# Fitting a minibinder to ribonuclease VapC

The binder covers a largely helical surface of ribonuclease VapC from a Nitrososphaerota archaeon, where a hydrophobic patch lies among acidic and basic side chains.

Target sequence: MKIFIDTSVLSDLKLPEVADEMVKRRLGADEFYLSAITHFQVLWGYSSAGLSAEKYERLLEVTEMGIAPVTRLDSEEAARMKPKRGDLLDALIAACVKRHDANIWTSDKDFLKFLPKARTRLV

Starting 67-residue minibinder: GEEELRRETIAALKMIVERNGLNLEQAKGVLAFLATAMLPDDADPDEAVRKVASSPEAQEHFREVEQ

Computed backbone of the complex, before any changes:
């Protein structure tokens, strides 16, 4: 299965129980991804704070995190979800998760606007 | 501080290795993951991983895993 990580959960990877779950899932052949939108959100946070993203880039490498591109199909699906202006990026992320038949790990309940509970793990 | 972070990293590593039955290569990967994840945003990740990995506690644990 494919599992997408949201920005809210990236900071939790330092927690031993979260790290343990990630290892357990990888042993079960689950794959971890960020959408390209999530990747943008993280890099934007670092650049806005005047910080190097080197730690983040290293974290992606050592966790073998994939980055899933946003496609034309994702744009079309996100538009059909009719997101409000404050939810545009979440709708695009959700469309990407849906296209991959994946789950998302997030602490953001707003993803339930676009994805069923069965695909959403609230961390 | 730095010693507390190292201690926490190695404790978490031991827990994860034990719970999942990891081999040596997997244990080294998890150490790199944890050492990187526990760093402050402005720290050098490569130096930090090397420091934790070369510590006596980590090397002893790797020897135990290899058994």
């Amino acid at each position: 299965m494919k599992i997408f990580i949201d920005t809210s959960v990236l900071s939790d990877l330092k927690l031993p129980e979260v790290a343990d779950e990630m290892v357990k899932r990888r042993l079960g052949a689950d794959e971890f991804y960020l959408s390209a939108i999530t990747h943008f959100q993280v890099l934007w946070g670092y650049s806005s704070a005047g910080l190097s993203a080197e730690k983040y880039e290293r974290l992606l490498e050592v966790t073998e995190m994939g980055i899933a591109p946003v496609t034309r199909l994702d744009s079309e699906e996100a538009a059909r979800m009719k997101p409000k202006r404050g939810d545009l990026l979440d709708a695009l992320i959700a469309a990407c998760v849906k296209r991959h038949d994946a789950n998302i790990w997030t602490s953001d309940k707003d993803f339930l606007k676009f994805l069923p509970k069965a695909r959403t793990r609230l961390v | 501080g730095e010693e507390e972070l190292r201690r926490e990293t190695i404790a978490a590593l031991k827990m994860i290795v034990e719970r999942n039955g990891l081999n040596l290569e997997q244990a080294k990967g998890v150490l790199a993951f944890l050492a990187t994840a526990m760093l402050p945003d402005d720290a050098d990740p490569d130096e930090a991983v090397r420091k934790v990995a070369s510590s006596p506690e980590a090397q002893e644990h790797f020897r135990e895993v290899e058994q």

No affinity experiment backs what follows: structures and binding outcomes alike are computed predictions. Each round makes substitutions in the running best, initially the starting design. Residues belong to the binder unless marked as the target's.

## The hydrophobic patch and its surroundings

Round 1. If I introduce p.Ala12Arg, p.Val30Ala and p.Met38Ile, does predicted binding go down?

Result: Yes, it drops sharply. Ala12 rests against target Pro16, Met38 against target Lys14, and Val30 grazes target Val23. The variant cannot be placed reliably; arginine may crowd the proline, but no substitution is isolated.

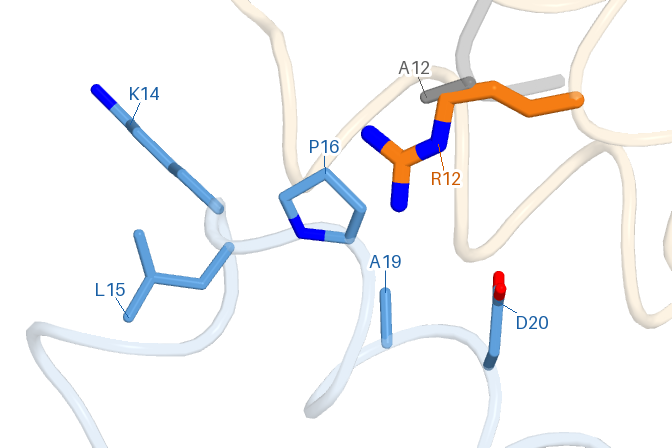
Close-up of p.Ala12Arg near target Pro16 and Ala19, with the old side chain gray, the new one orange and target residues blue. Each close-up shows one of several predicted models, with close polar atoms joined by dashes; some don't hold up in repeat predictions, and the text doesn't count them.

Round 2. If p.Phe33Met were the only difference from the running best, would binding remain the same?

Result: Yes, it is predicted to stay about level. Phe33 contacts target Leu13, Ala19, Met22, Leu59 and Thr63. Methionine retains target Ala19 and Thr63, while Ala37 picks up target Leu13, perhaps compensating. The substitution is not kept.

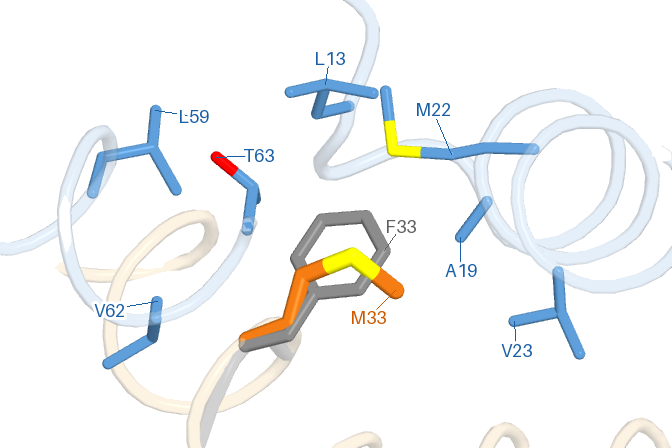
p.Phe33Met among target Leu13, Ala19, Met22, Leu59 and Thr63.

Round 3. Do p.Phe33Met, p.Leu34Trp and p.Pro40Gln tend to improve or spoil binding?

Result: They are predicted to spoil it badly, leaving no dependable arrangement. Leu34 only brushes target Ala19, as Pro40 does target Lys55. Since methionine alone is tolerated, tryptophan's bulk or a loosened loop seems the likelier cause.

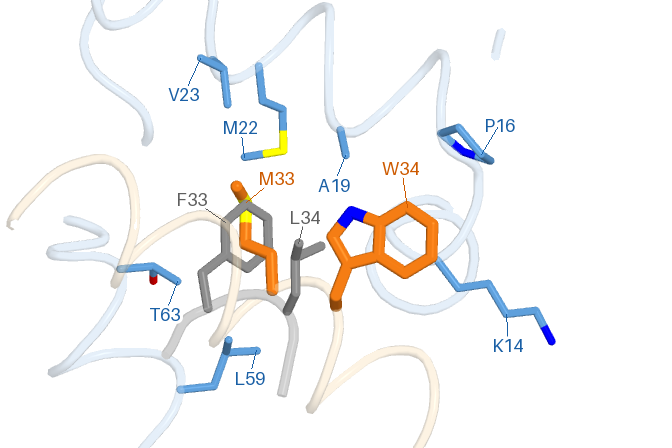
p.Phe33Met and p.Leu34Trp near target Pro16, Ala19 and Thr63.

Round 4. With p.Asn20Asp, p.Phe33Leu and p.Asp46His, does binding go down?

Result: Yes, predicted binding falls steeply, and placement becomes uncertain. Asn20 hydrogen-bonds to target Asp20, which an aspartate could repel. Histidine may also forfeit Asp46's salt bridge to target Arg58, while leucine offers the patch less surface than phenylalanine.

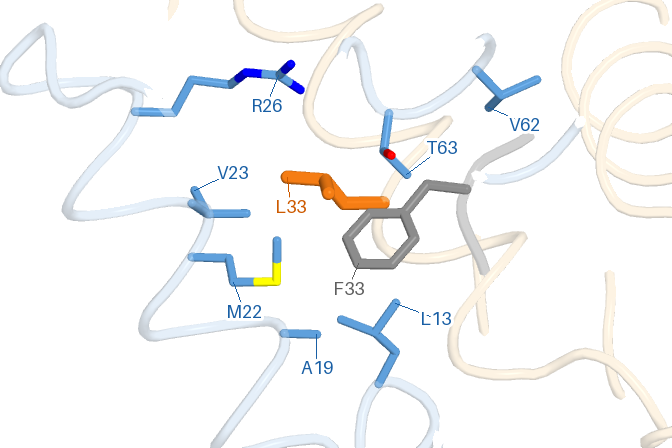
p.Phe33Leu near target Leu13, Ala19, Met22 and Thr63.

Round 5. If only p.Ala12Gln, p.Leu34Glu and p.Leu39Val differed, would binding remain the same?

Result: No, it is expected to decrease greatly. Leu39 meets target Lys55 through packing and a backbone hydrogen bond, but the variant's contacts are unresolved. Glutamine may crowd target Pro16, or a charge at position 34 may unsettle the binder's fold.

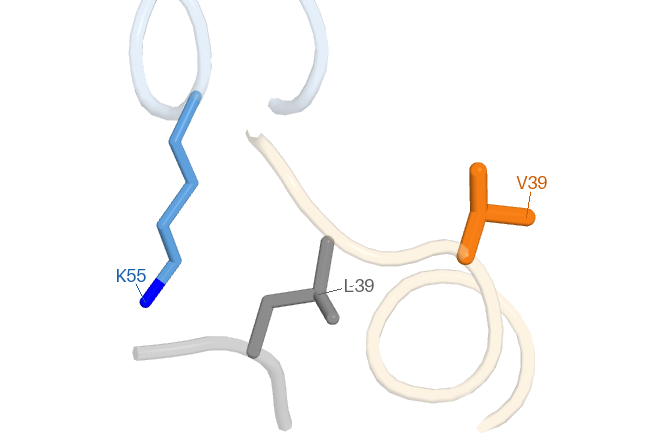
p.Leu39Val beside target Lys55, overlaid on the earlier design's pose.

Round 6. Could you tell me whether p.Phe33Tyr, p.Thr36Gly and p.Asp46Leu improve or spoil binding?

Result: They spoil modelled binding severely, with no trustworthy complex. Tyrosine brings a hydroxyl to a greasy site, glycine removes the side chain touching target Arg58 and Leu59, and leucine cannot form a salt bridge. Any of these could contribute.

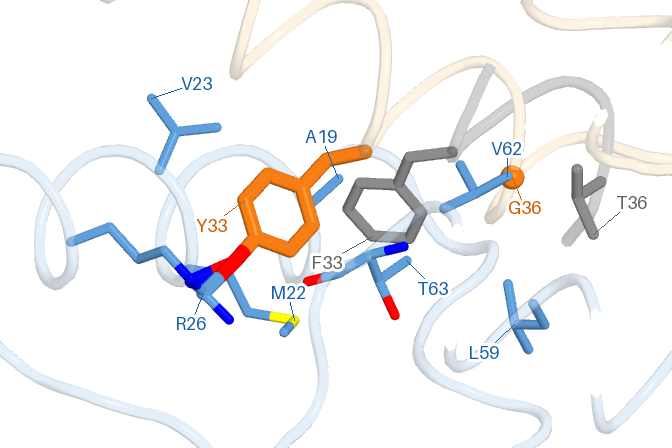
p.Phe33Tyr and p.Thr36Gly near target Met22, Leu59 and Val62.

## The charged rim

Round 7. If I introduce p.Met38Arg, does binding go down?

Result: Yes, the prediction is far weaker, without a settled binding mode. Met38 lies against target Lys14, so charge repulsion is conceivable in this design, but no modelled contact establishes the cause.

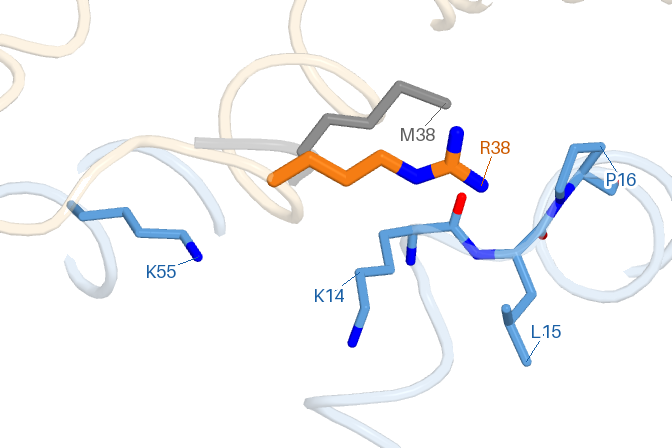
p.Met38Arg near target Lys14 and Pro16, overlaid on the earlier design's pose.

Round 8. With p.Ala32Glu, p.Met38Tyr and p.Leu39Tyr as the only differences, would binding remain the same?

Result: Yes, roughly, by prediction. Glu32 keeps alanine's contact with target Val62 and adds a salt bridge to target Arg58. Tyr38 still touches target Lys14 and now hydrogen-bonds to its backbone. Tyr39 retains the backbone bond to target Lys55 but loses the packing. The added bonds bring no evident net gain, and nothing is carried forward.

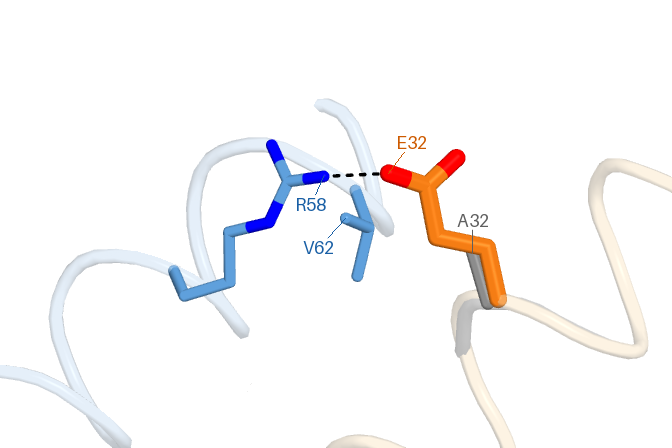
p.Ala32Glu beside target Arg58 and Val62.

Round 9. Do p.Arg19Gly, p.Asn20Phe and p.Asp41Glu tend to help or harm binding?

Result: They are predicted to harm it greatly, and the binder's position becomes unclear. Glycine cannot reproduce Arg19's salt bridges to target Glu17 and Asp20, nor phenylalanine Asn20's hydrogen bond. Lengthening Asp41 may also disturb its links to target Tyr46 and Lys55.

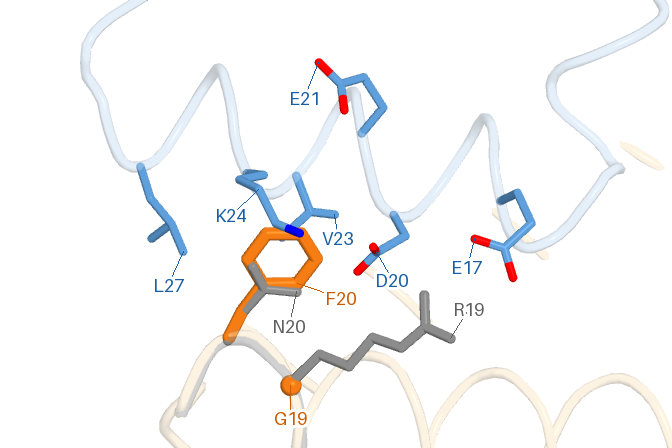
p.Arg19Gly and p.Asn20Phe near target Glu17 and Asp20, overlaid on the earlier design's pose.

Round 10. If I make p.Ala12Ser, p.Ala37Met and p.Met38Arg, does binding drop?

Result: Yes, computed binding plunges, with no credible placement. Ala12 touches target Pro16, while Ala37 and Met38 meet target Lys14. Arginine alone causes such a loss in this background, so the other substitutions cannot be judged.

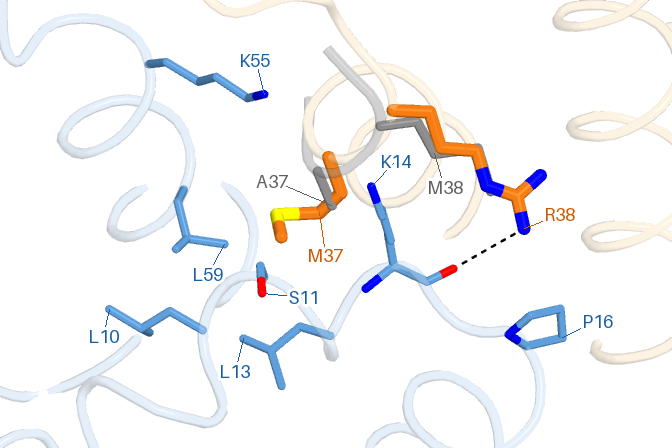
p.Ala37Met and p.Met38Arg near target Leu13, Lys14 and Lys55.

## Helix 2, the adjoining loop and their neighbours

Round 11. If p.Leu34Ala were the only difference, would binding hold steady?

Result: No, it is predicted to decrease greatly, leaving the complex ill defined. Leu34's marginal contact with target Ala19 does not explain this. The leucine may instead support the binder's own fold.

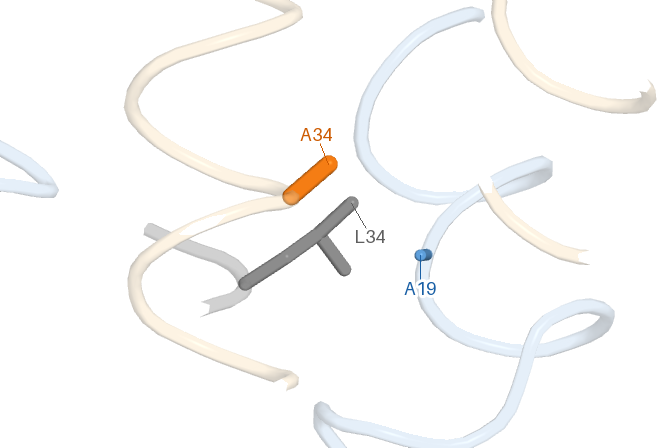
p.Leu34Ala beside target Ala19.

Round 12. Does p.Leu39Ala tend to improve or spoil binding?

Result: It improves predicted binding greatly, and this variant becomes the running best. Alanine gives up leucine's packing against target Lys55 but preserves the backbone hydrogen bond. These contacts do not explain the gain; perhaps a small side chain lets the loop settle more easily.

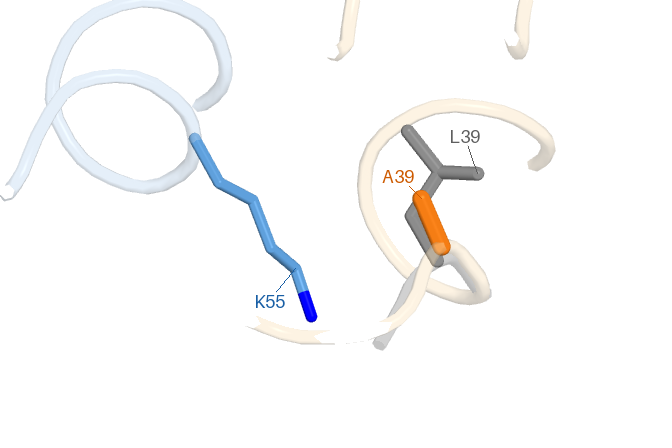
p.Leu39Ala beside target Lys55.

Round 13. If I now add p.Met15Glu, p.Asn20His and p.Phe33Met, does binding go down?

Result: Yes, predicted binding drops. Glu15 loses methionine's contact with target Pro16. His20 keeps the hydrogen bond to target Asp20 and also reaches target Lys24, while Met33 behaves as in round 2. Lost hydrophobic cover over the proline is a plausible cause, though not isolated.

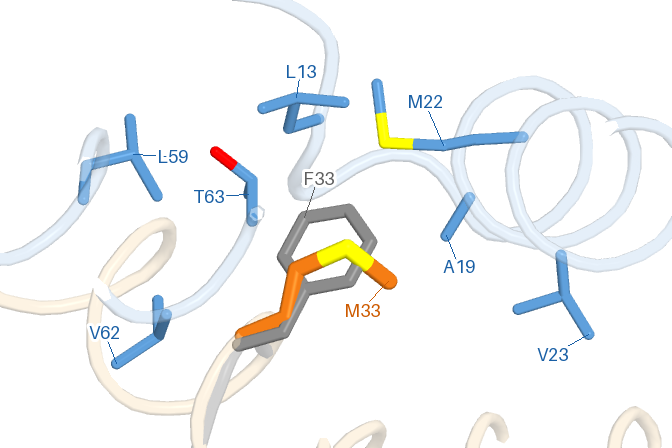
p.Phe33Met near target Leu13, Ala19 and Thr63.

Round 14. If p.Phe33Met, p.Thr36Ile and p.Met38Arg were the only differences from the running best, would binding remain the same?

Result: No, it is predicted to increase, and all three join Ala39 in the running best. Ile36 keeps threonine's contacts with target Arg58 and Leu59 and extends to target Lys55 and Val62. Arg38 stays against target Lys14 and adds a hydrogen bond to its backbone. Met33 again covers less than phenylalanine, while Ala37 gains target Leu13 but loses a backbone bond to target Lys55.

Isoleucine's larger nonpolar surface plausibly suits the patch, but the credit belongs to the combination. Arg38, damaging alone in round 7, apparently depends on its neighbours.

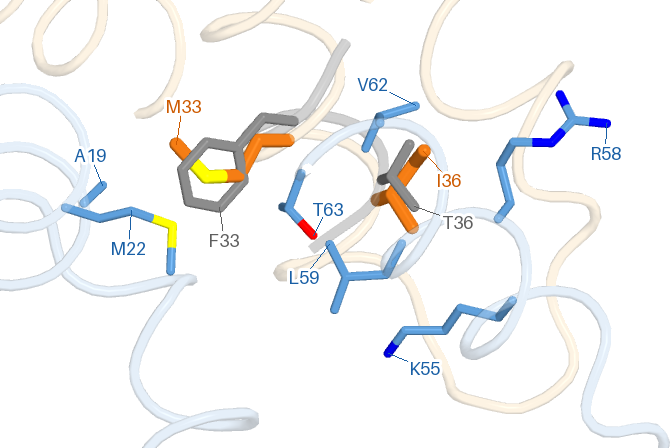
p.Phe33Met and p.Thr36Ile near target Ala19, Arg58, Leu59 and Val62.

Round 15. Could you tell me whether p.Thr9Ala, p.Asn20Glu and p.Ala39Ser improve or spoil binding?

Result: They spoil modelled binding severely. Glu20 replaces the hydrogen bond to target Asp20 with a nearby like charge, suggesting repulsion. Leu22 loses target Leu27 and Ala32 loses target Val62, although Met15 gains target Asp20. Position 9 has no lasting target contact either way, and Ser39 keeps the backbone bond.

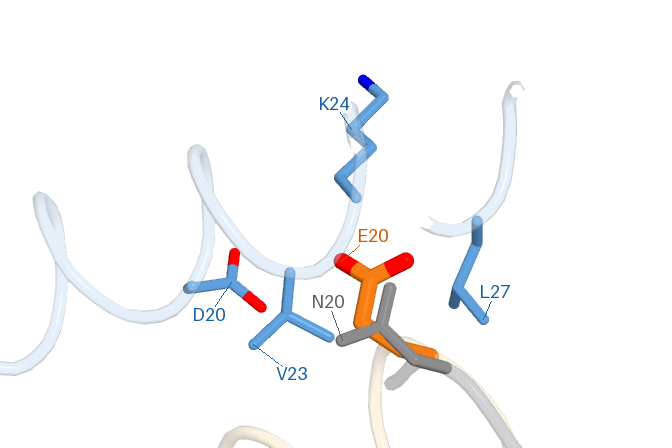
p.Asn20Glu near target Asp20, Val23, Lys24 and Leu27.

Round 16. If I introduce p.Pro40Leu, does binding go down?

Result: Yes, predicted binding falls heavily, and no reliable complex emerges. Pro40 only skims target Lys55, so direct contact explains little. Its rigid ring may shape the loop that presents Ala39 and Asp41.

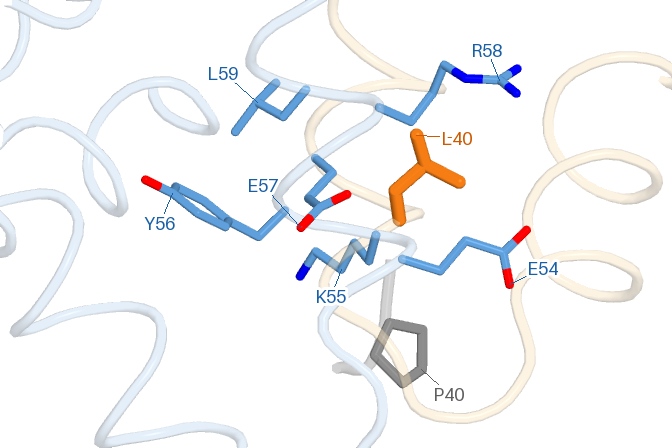
p.Pro40Leu near target Glu54, Lys55 and Arg58, overlaid on the earlier design's pose.

Round 17. With p.Pro45Arg as the only difference, would binding remain the same?

Result: No, a large decrease is expected, with the binder's placement in doubt. Pro45, in helix 3, nestles against target Glu54, Lys55 and Arg58. A long, positive arginine may fit poorly beside those two basic residues.

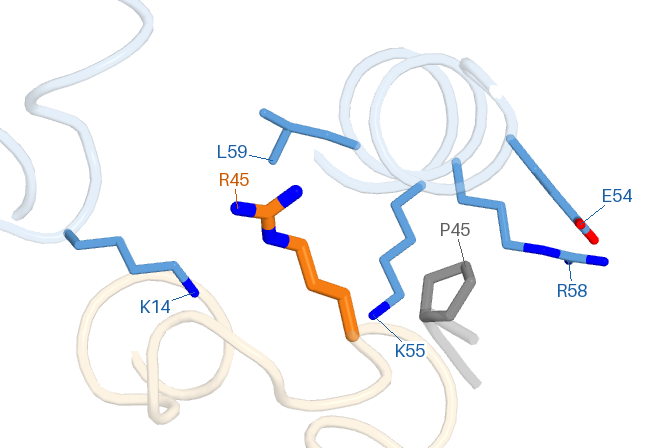
p.Pro45Arg near target Glu54, Lys55 and Arg58.

## The whole interface

The overall best design comes from round 14 and carries p.Phe33Met, p.Thr36Ile, p.Met38Arg and p.Leu39Ala. Its interface is modelled with confidence, and it is predicted to bind far better than the start.

Final sequence: GEEELRRETIAALKMIVERNGLNLEQAKGVLAMLAIARAPDDADPDEAVRKVASSPEAQEHFREVEQ

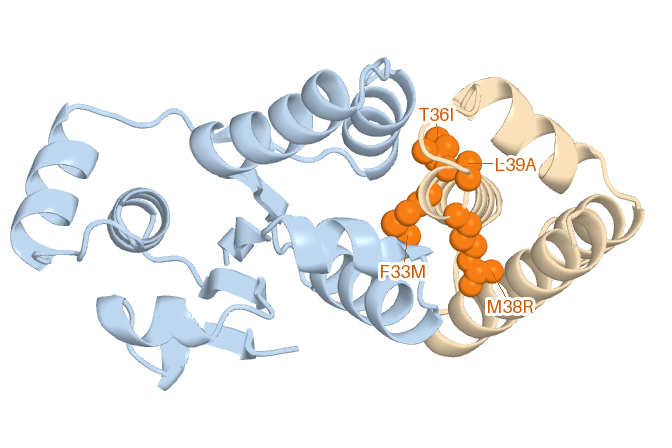
The final complex, with the target pale blue, the binder pale orange and side chains that differ from the start as orange spheres.

The predictions favor nonpolar side chains over the target's hydrophobic patch: methionine or phenylalanine at 33 against target Ala19 and Thr63, and, in the combination tested, isoleucine at 36 against target Leu59 and Val62. Ala12 and Met15 cover target Pro16, while Ile16 and Leu22 meet target Val23.

At the rim, they favor complementary partners: Arg19 and a neutral hydrogen-bonding residue at 20 for target Asp20, Asp41 for target Tyr46 and Lys55, and Asp46 for target Arg58. The clearest single gain is alanine at 39, which holds target Lys55 through a backbone bond.

They disfavor trimming Leu34 to alanine, replacing Pro40 with leucine or Pro45 with arginine, and probably an acid at 20, although that is tested only alongside other substitutions. Arginine at 38 is supported only in the company of Met33, Ile36 and Ala39.